The target is a DUF2487 family protein from Ectobacillus, possibly a single domain of it.

Target sequence: MKWRTKDIEVYETAKEYIDTALVPLIPFALEGDLQEVVRQGEYVDHLSAEMEREYKGRIVLLPPFTYLTSAKEDEQERLKRWESSIKESGIKHIVYVTSDYEWKACPVQETVIWLPAIPLHQLEEHTRRDILQANVRDIHKILTEKWEKTE

Starting minibinder: QSREERLEERLEDFMEKYFRQLEKIIRIMFKNDDDDDGEDSKEKYRRMIEEYLKSFEKNFEKALSQ

Computed backbone of the complex, before any changes:
Amino acid sequence: MKWRTKDIEVYETAKEYIDTALVPLIPFALEGDLQEVVRQGEYVDHLSAEMEREYKGRIVLLPPFTYLTSAKEDEQERLKRWESSIKESGIKHIVYVTSDYEWKACPVQETVIWLPAIPLHQLEEHTRRDILQANVRDIHKILTEKWEKTE
Amino acid sequence: QSREERLEERLEDFMEKYFRQLEKIIRIMFKNDDDDDGEDSKEKYRRMIEEYLKSFEKNFEKALSQ
Repeated sequence: MKWRTKDIEVYETAKEYIDTALVPLIPFALEGDLQEVVRQGEYVDHLSAEMEREYKGRIVLLPPFTYLTSAKEDEQERLKRWESSIKESGIKHIVYVTSDYEWKACPVQETVIWLPAIPLHQLEEHTRRDILQANVRDIHKILTEKWEKTE
Repeated sequence: QSREERLEERLEDFMEKYFRQLEKIIRIMFKNDDDDDGEDSKEKYRRMIEEYLKSFEKNFEKALSQ
């Protein structure tokens, strides 16, 4: 399920089987290594879209959490408020997707999937899609283990 | 768990994920090397690998400091 008006029409019914919120963590900075920041955001955007495509019956792809790389502690607190709102809506599972290693090192209560960003901008669409499908296969066990532990 | 054990686990996980992603880039490079545009494609994939290895270097320093 995507966060679009077309998909949201059936959200209350879909919540019976859509039990996982996918939250892309997109970095923002205007100083430092902009190539790395932009590459991470592009990769996470593409990966989260592929994850939703592969798990349509169970995952809702939420709007990205765009954060300032220079404000680590404040952004962690702001993410906790997002997490609380998502949990209050009745969604059982939250999965964060990031290429920023600092989120993996963060004591986040929910699942953080960290993958190194692949530079996708030079690839044709079909090759890009093939890599992203392989990435989703790599993380499949993490998702299934999360879903099994809370049953 | 000691500080050294936690560091070793982080580095093992970090290295494994970087290696698996690099393997995917290399596989598409060889898969596409059989095509008629192999020289221009090789330069494209060489730049991708270079960018990826620069990212590895920077993020490795972060993983060490955690």

Every structure and binding outcome here comes from prediction, and none has been measured.

## Mutant 1: I25→W + I28→L

In the binder's first helix, I25 rests against the target's I118, and I28 against its T127 and I131. As long as these two mutations are included, the binder is predicted to underperform the parent, the best design so far, which at this point is the starting sequence.

W25 reaches the target's I118, P119 and I131, while L28 meets D130 and I131. The binder's second helix loses its contacts with the target's P119 and A117. The bulky tryptophan may be crowding its neighbors, though either mutation could be responsible. Both are dropped.

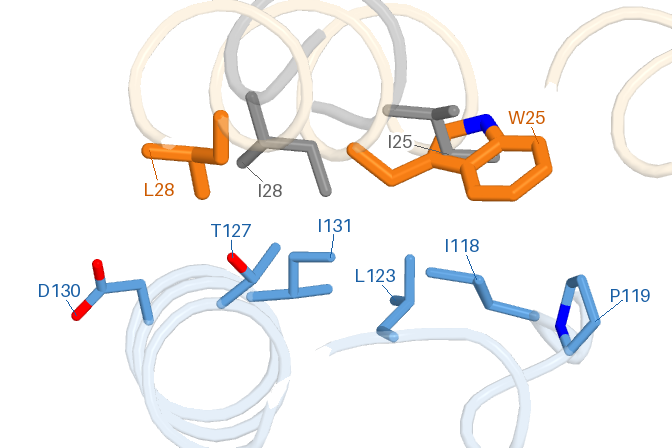
I25→W + I28→L, with old side chains in gray, new ones in orange and target residues, including I118, P119 and I131, in blue. The close-ups each come from a single predicted structure, whose polar contacts are dashed; only those that persist from model to model count as bonds in the text.

## Mutant 2: E51→R

E51, in the binder's second helix, forms a salt bridge with the target's R39, lies against P119 and hydrogen-bonds to Q122. With arginine here, predicted binding drops.

R51 keeps the bond to Q122, but it puts a positive charge beside the target's positive R39. Trading attraction for repulsion is the likely cause, and E51 stays.

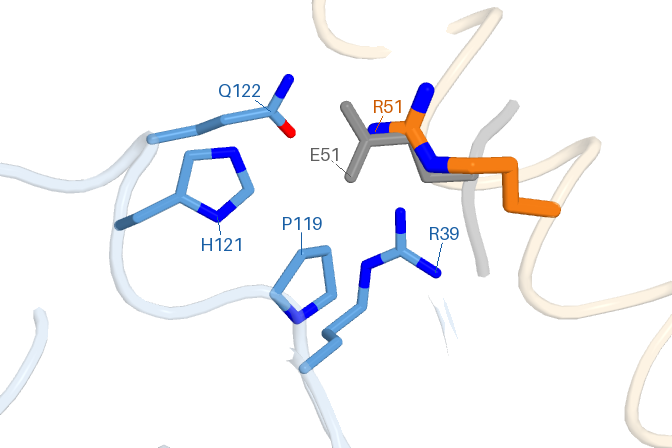
E51→R beside the target's R39, P119, H121 and Q122.

## Mutant 3: S55→H

One turn along, the binder's S55 hydrogen-bonds to the target's E36. Against the parent, S55→H likely loses on binding.

The histidine presses against the target's E36 and R39 and bonds to R39 instead. Meanwhile the binder's E51, Y52 and K58 lose contacts with the target's P119, A117 and D33, respectively. The ring may be too large for a spot that serine fits neatly, so the parent is unchanged.

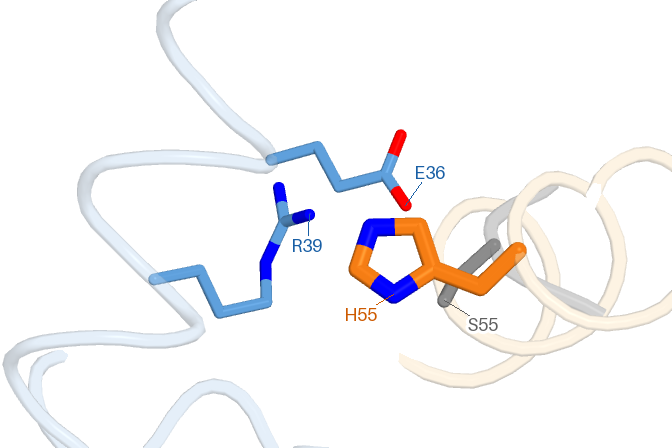
S55→H with the target's E36 and R39.

## Mutant 4: Y45→Q + A63→V

Both positions lie in the binder's second helix, where Y45 touches the target's L123 and A63 touches its Y101. In this mutant, modelled recognition of the target is intact.

Q45 has no lasting contact, and V63 still meets Y101. The binder's M29 now reaches L123, which may make up for the missing tyrosine. A tie leaves the parent in place, so neither mutation is kept.

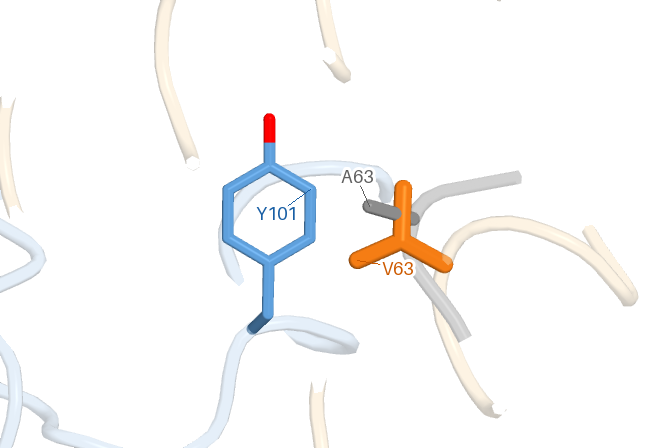
A63→V next to the target's Y101.

## Mutant 5: F14→L + M48→V

F14, in the binder's first helix, sits against the target's Y101 and W114. M48, in the second, lies against Q122 and L123. With both mutations included, the binder is expected to outbind the parent.

L14 keeps only W114, while V48 holds both of methionine's partners and adds a backbone hydrogen bond to Q122. The binder's R10 gains a salt bridge with the target's E102, and its D13 a hydrogen bond to Y101. Smaller hydrophobic side chains may let the helices settle more comfortably, but the credit cannot be split between the two. This mutant becomes the parent.

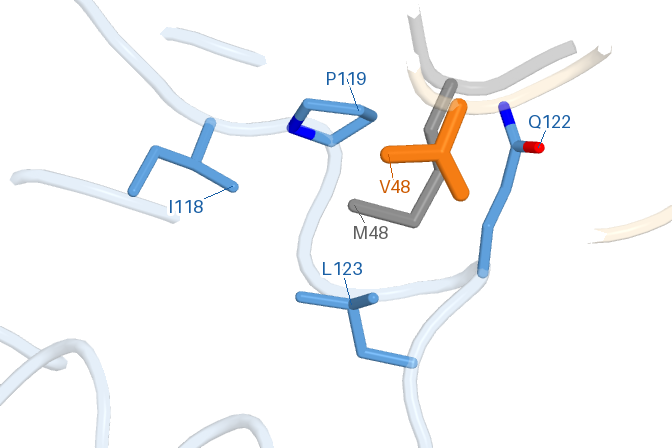
M48→V among the target's I118, P119, Q122 and L123.

## Mutant 6: Y52→F

The binder's Y52, in the second helix, leans on P116 and P119 in a target loop. Given Y52→F, computed binding stays level.

F52 meets the same loop at P116, A117 and I118, and the binder's V48 picks up P119. Phenylalanine is tyrosine without the hydroxyl, so the ring probably does the work on this largely nonpolar surface. The parent keeps Y52.

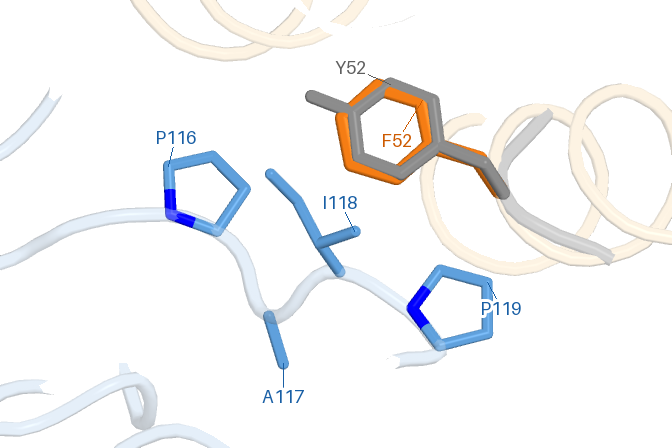
Y52→F against the target's P116, A117, I118 and P119.

## Mutant 7: R10→N + A63→L

The binder's R10 touches the target's Y101 and pairs with E102, while A63 has no regular partner in the current parent. Against that parent, the mutant likely ties on binding.

N10 gives up the salt bridge but stays against Y101 and makes a backbone hydrogen bond with it. L63 also reaches Y101. These contacts may offset the lost charge pair, or that pair may matter little. Neither mutation is carried forward.

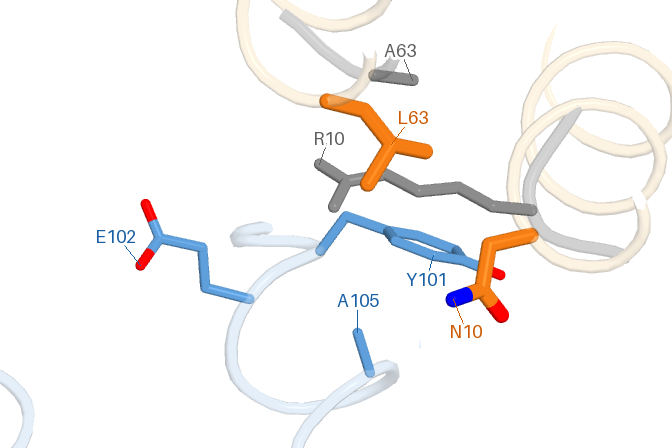
R10→N + A63→L near the target's Y101, E102 and A105.

## Mutant 8: K44→N

K44, in the binder's second helix, forms a salt bridge with the target's E124. In the K44→N mutant, predicted recognition of the target holds steady.

The shorter, neutral asparagine loses the bridge and only grazes the target's Q122. Salt bridges exposed to water often contribute little, which may be the case here. K44 remains.

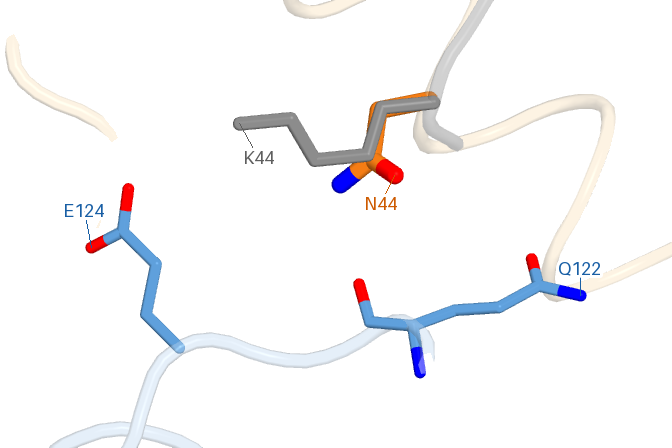
K44→N with the target's Q122 and E124.

## Mutant 9: Q21→F

Q21, in the binder's first helix, hydrogen-bonds to the target's Y43, N135 and the backbone of P116, and it also nestles against P116 and I118. As long as it carries Q21→F, the binder is predicted to fall short of the parent.

F21 touches the target's L115, P116, N135 and D138, but its ring cannot replace the hydrogen bonds. The binder's R20 also loses its salt bridge with D138. Covering polar groups without giving them partners is probably costly, and Q21 stays.

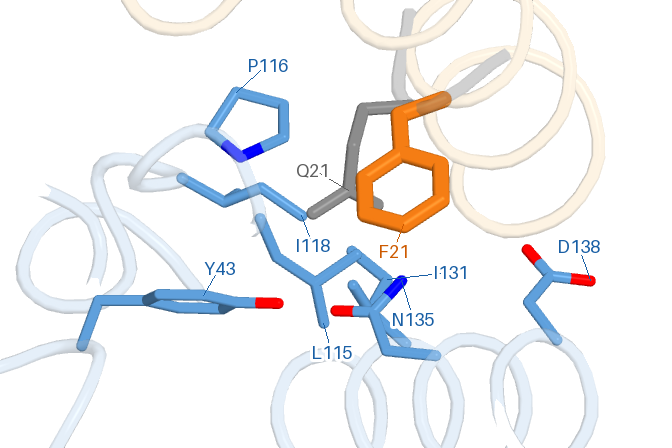
Q21→F surrounded by target residues including Y43, P116, N135 and D138.

## Mutant 10: K17→G

A turn earlier, the binder's K17 lies across the target's W114 and P116. With glycine in its place, predicted binding rises.

G17 has no side chain and only brushes those residues, while the binder's D13 gains a contact with the target's K104. The contacts alone do not explain the gain, and glycine usually makes a helix less stable. Perhaps lysine is too bulky here, or its charge is unwelcome so near K104. K17→G joins F14→L + M48→V in the new parent.

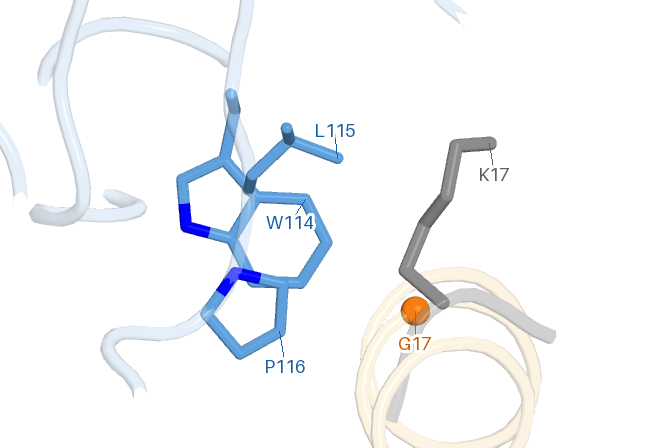
K17→G opposite the target's W114, L115 and P116.

## Mutant 11: M29→F + Y52→F

M29, in the binder's first helix, touches the target's L123, and Y52 now covers the target loop from P116 to P119. Against the parent, this pair likely draws on binding.

F52 keeps all of tyrosine's contacts, but F29 finds no consistent partner. That suggests the contact between M29 and L123 is dispensable. The parent stands.

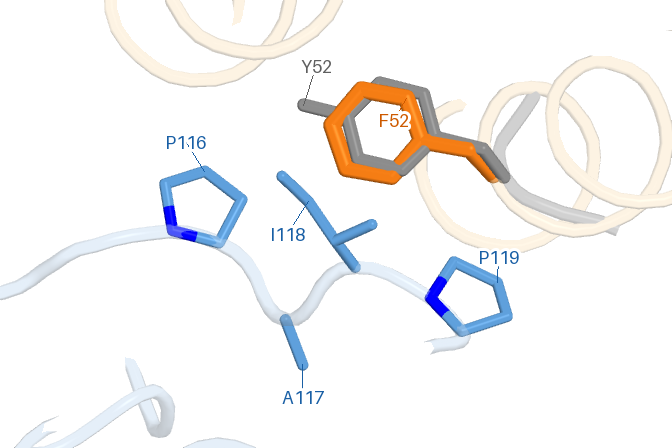
Y52→F along the target's P116, A117, I118 and P119.

## Mutant 12: S41→N + A63→L

Neither S41 nor A63, both in the binder's second helix, is in regular contact with the target. In this mutant, modelled recognition is about the same.

N41 stays clear of the target, and L63 again reaches its Y101. The binder's D13 gains a salt bridge with the target's K104, while its R10 loses the one with E102. These shifts may cancel, and the mutations are set aside.

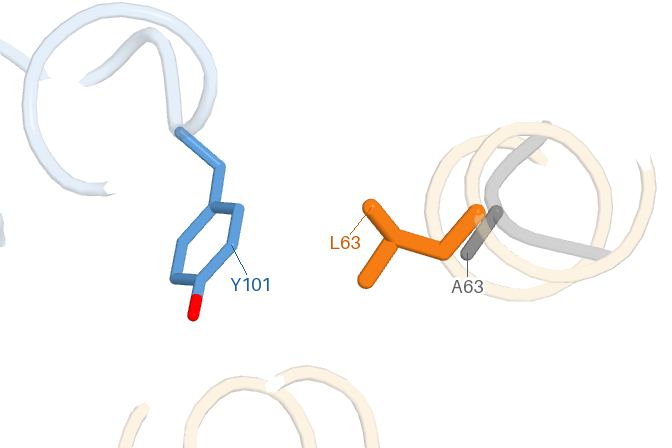
A63→L beside the target's Y101.

## Mutant 13: R10→N + K31→R

The binder's R10 still meets the target's Y101 and E102, while K31, further along the first helix, has no stable partner. With both mutations included, the binder is expected to track the parent closely.

N10 hydrogen-bonds to Y101 in place of the bridge to E102, and R31 forms a new salt bridge with the target's D130. One set of polar contacts seems to be about as good as the other. Neither mutation is retained.

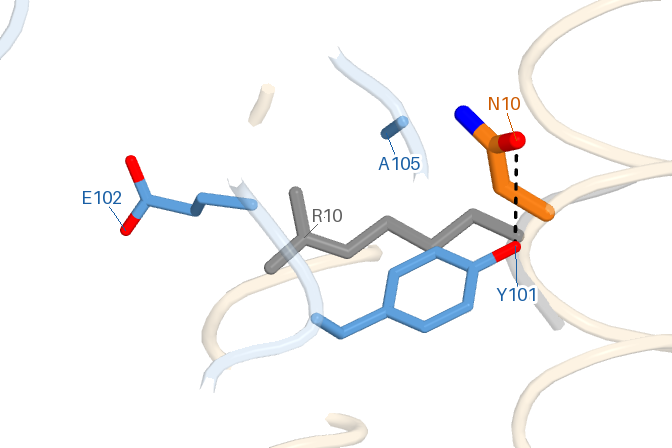
R10→N with the target's Y101, E102 and A105.

## Mutant 14: G38→S

G38, near the start of the binder's second helix, does not engage the target. Given G38→S, computed binding stays where it is.

Serine makes no contact either, as might be expected this far from the interface. The backbone hydrogen bond between the binder's V48 and the target's Q122 disappears without apparent cost. G38 stays.

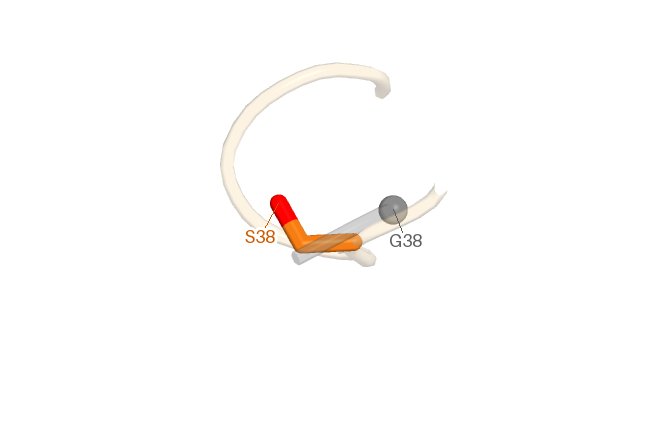
G38→S, with no target residue close enough to be drawn.

## Mutant 15: I25→L + M29→F

The binder's I25 rests on the target's I118, and its M29 on L123. Against the parent, these mutations likely come out even on binding.

L25 keeps I118 and adds I131, and this time F29 reaches both L123 and T127. The binder's N32, however, loses its contacts with the target's H126 and D130. Extra nonpolar contact may simply be balancing those losses, and the parent is unchanged.

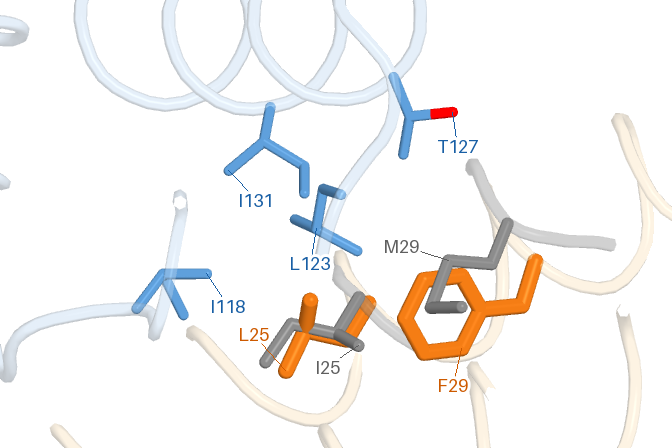
I25→L + M29→F facing the target's I118, L123, T127 and I131.

## Mutant 16: I25→V + N59→Q

I25 is the binder's contact with the target's I118 at this turn of the first helix, and N59, in the second, hydrogen-bonds to the target's E36. In this mutant, predicted recognition is preserved.

V25 still reaches I118, while the longer Q59 only skims E36. Position 25 appears to accept several branched hydrophobic side chains, and the bond from N59 looks optional. Neither mutation is adopted.

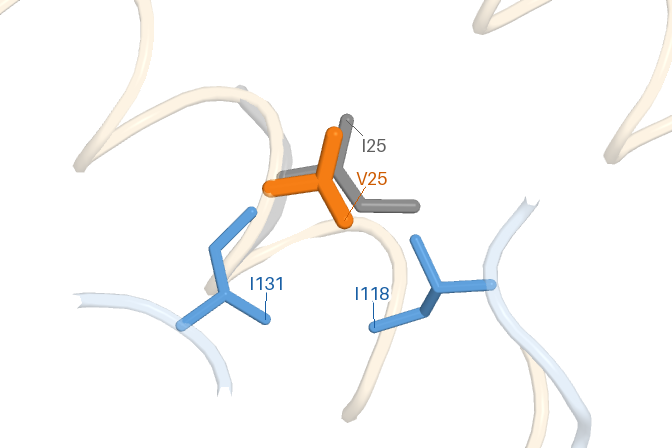
I25→V near the target's I118 and I131.

## Mutant 17: M29→Y + R47→K

The binder's M29 contacts the target's L123, and R47, in the second helix, makes only glancing contact with Q122. As long as both mutations are present, the binder is predicted to keep pace with the parent.

Y29 has no lasting partner, and K47 is as loosely engaged as the arginine. The binder's N32 loses the target's H126 and T127, while its Y45 picks up T127. Both mutated positions seem peripheral, and the parent stays.

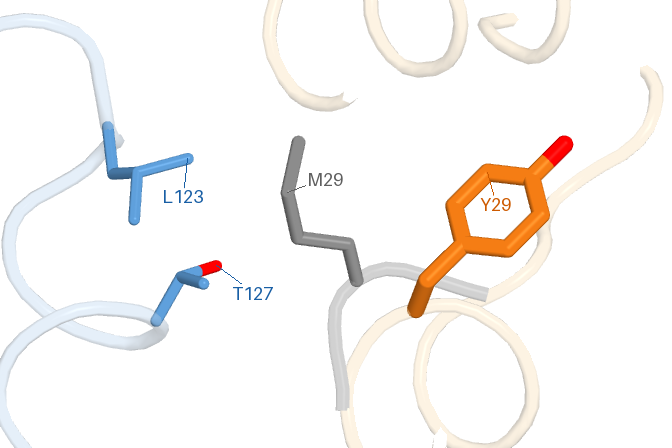
M29→Y with the target's L123 and T127.

## Mutant 18: D13→W + G17→M

In the binder's first helix, D13 hydrogen-bonds to the target's Y101 and touches K104, while G17 sits lightly over W114 and P116. Given these two mutations, modelled binding falls.

W13 spreads over the target's Y101, K104 and W114, and M17 restores contact with W114 and P116. But D13's hydrogen bond is gone, and the binder's R10 loses both Y101 and E102. Added bulk may hold this end of the helix away from the target. That would fit the gain from K17→G, though the tryptophan could equally be responsible. Both are dropped.

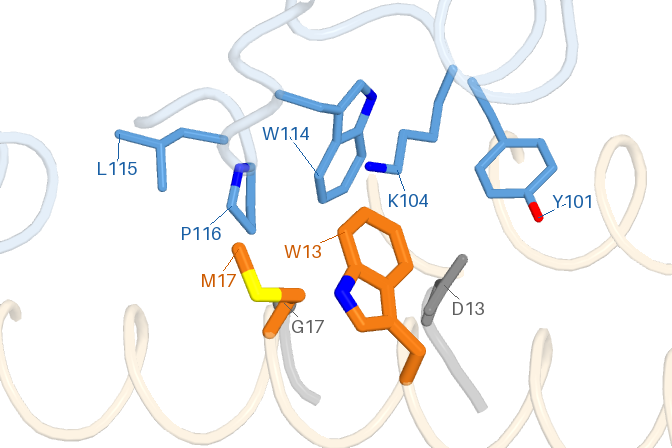
D13→W + G17→M against target residues including Y101, K104, W114 and P116.

## Mutant 19: Y52→F

The binder's Y52 lies along the target's P116, A117, I118 and P119, and here it is mutated alone in the parent that carries G17. Against that parent, Y52→F likely ties on binding.

F52 touches the same residues, again suggesting that the hydroxyl is unnecessary. The binder's V48 loses its backbone bond to the target's Q122, as in several other ties. Y52 stays.

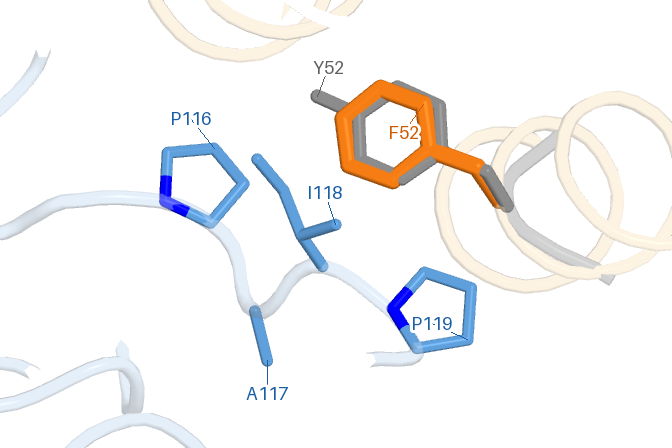
Y52→F over the target's P116, A117, I118 and P119.

## The best design

Mutant 10 is the best overall. It carries F14→L + K17→G + M48→V and is predicted to bind better than the starting design, with a confidently modelled interface.

Its sequence: QSREERLEERLEDLMEGYFRQLEKIIRIMFKNDDDDDGEDSKEKYRRVIEEYLKSFEKNFEKALSQ

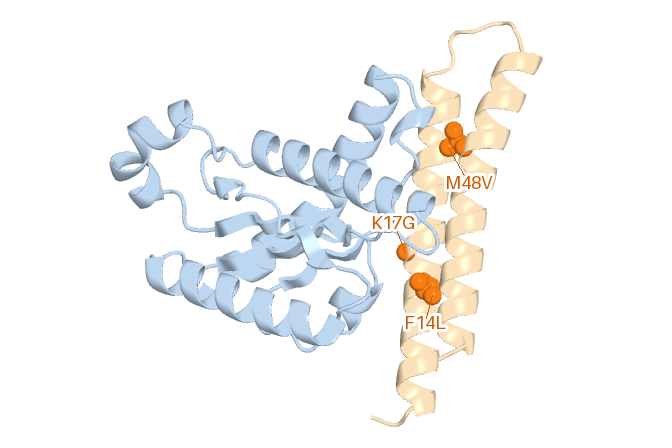
The final complex, with the target in pale blue, the binder in pale orange and the side chains that differ from the start as orange spheres.

## What this target wants

The predictions favor a binder that covers the target's W114 and the loop from P116 to L123 with modestly sized hydrophobic side chains. On the binder, that means leucine at 14 and valine at 48, which were tested only together, and isoleucine, leucine or valine at 25. Y18 and I28 extend this surface, and either tyrosine or phenylalanine serves at 52. At 17, glycine is favored over lysine.

The clearest polar preferences are glutamine at binder position 21, bonding to the target's Y43, N135 and P116 backbone, an acidic residue at 51 facing R39, and a small hydrogen-bonding residue at 55 facing E36. The binder's R20 and K24 also pair with the target's D138, though neither was mutated. Binder positions 10, 29, 44, 45, 59 and 63 look more forgiving.

The predictions disfavor a positive charge beside the target's R39 and a ring in place of the binder's Q21 or S55. They also disfavor the bulky pairs D13→W + G17→M and I25→W + I28→L. Touching more of this target is not enough, and both predicted gains come from making side chains smaller.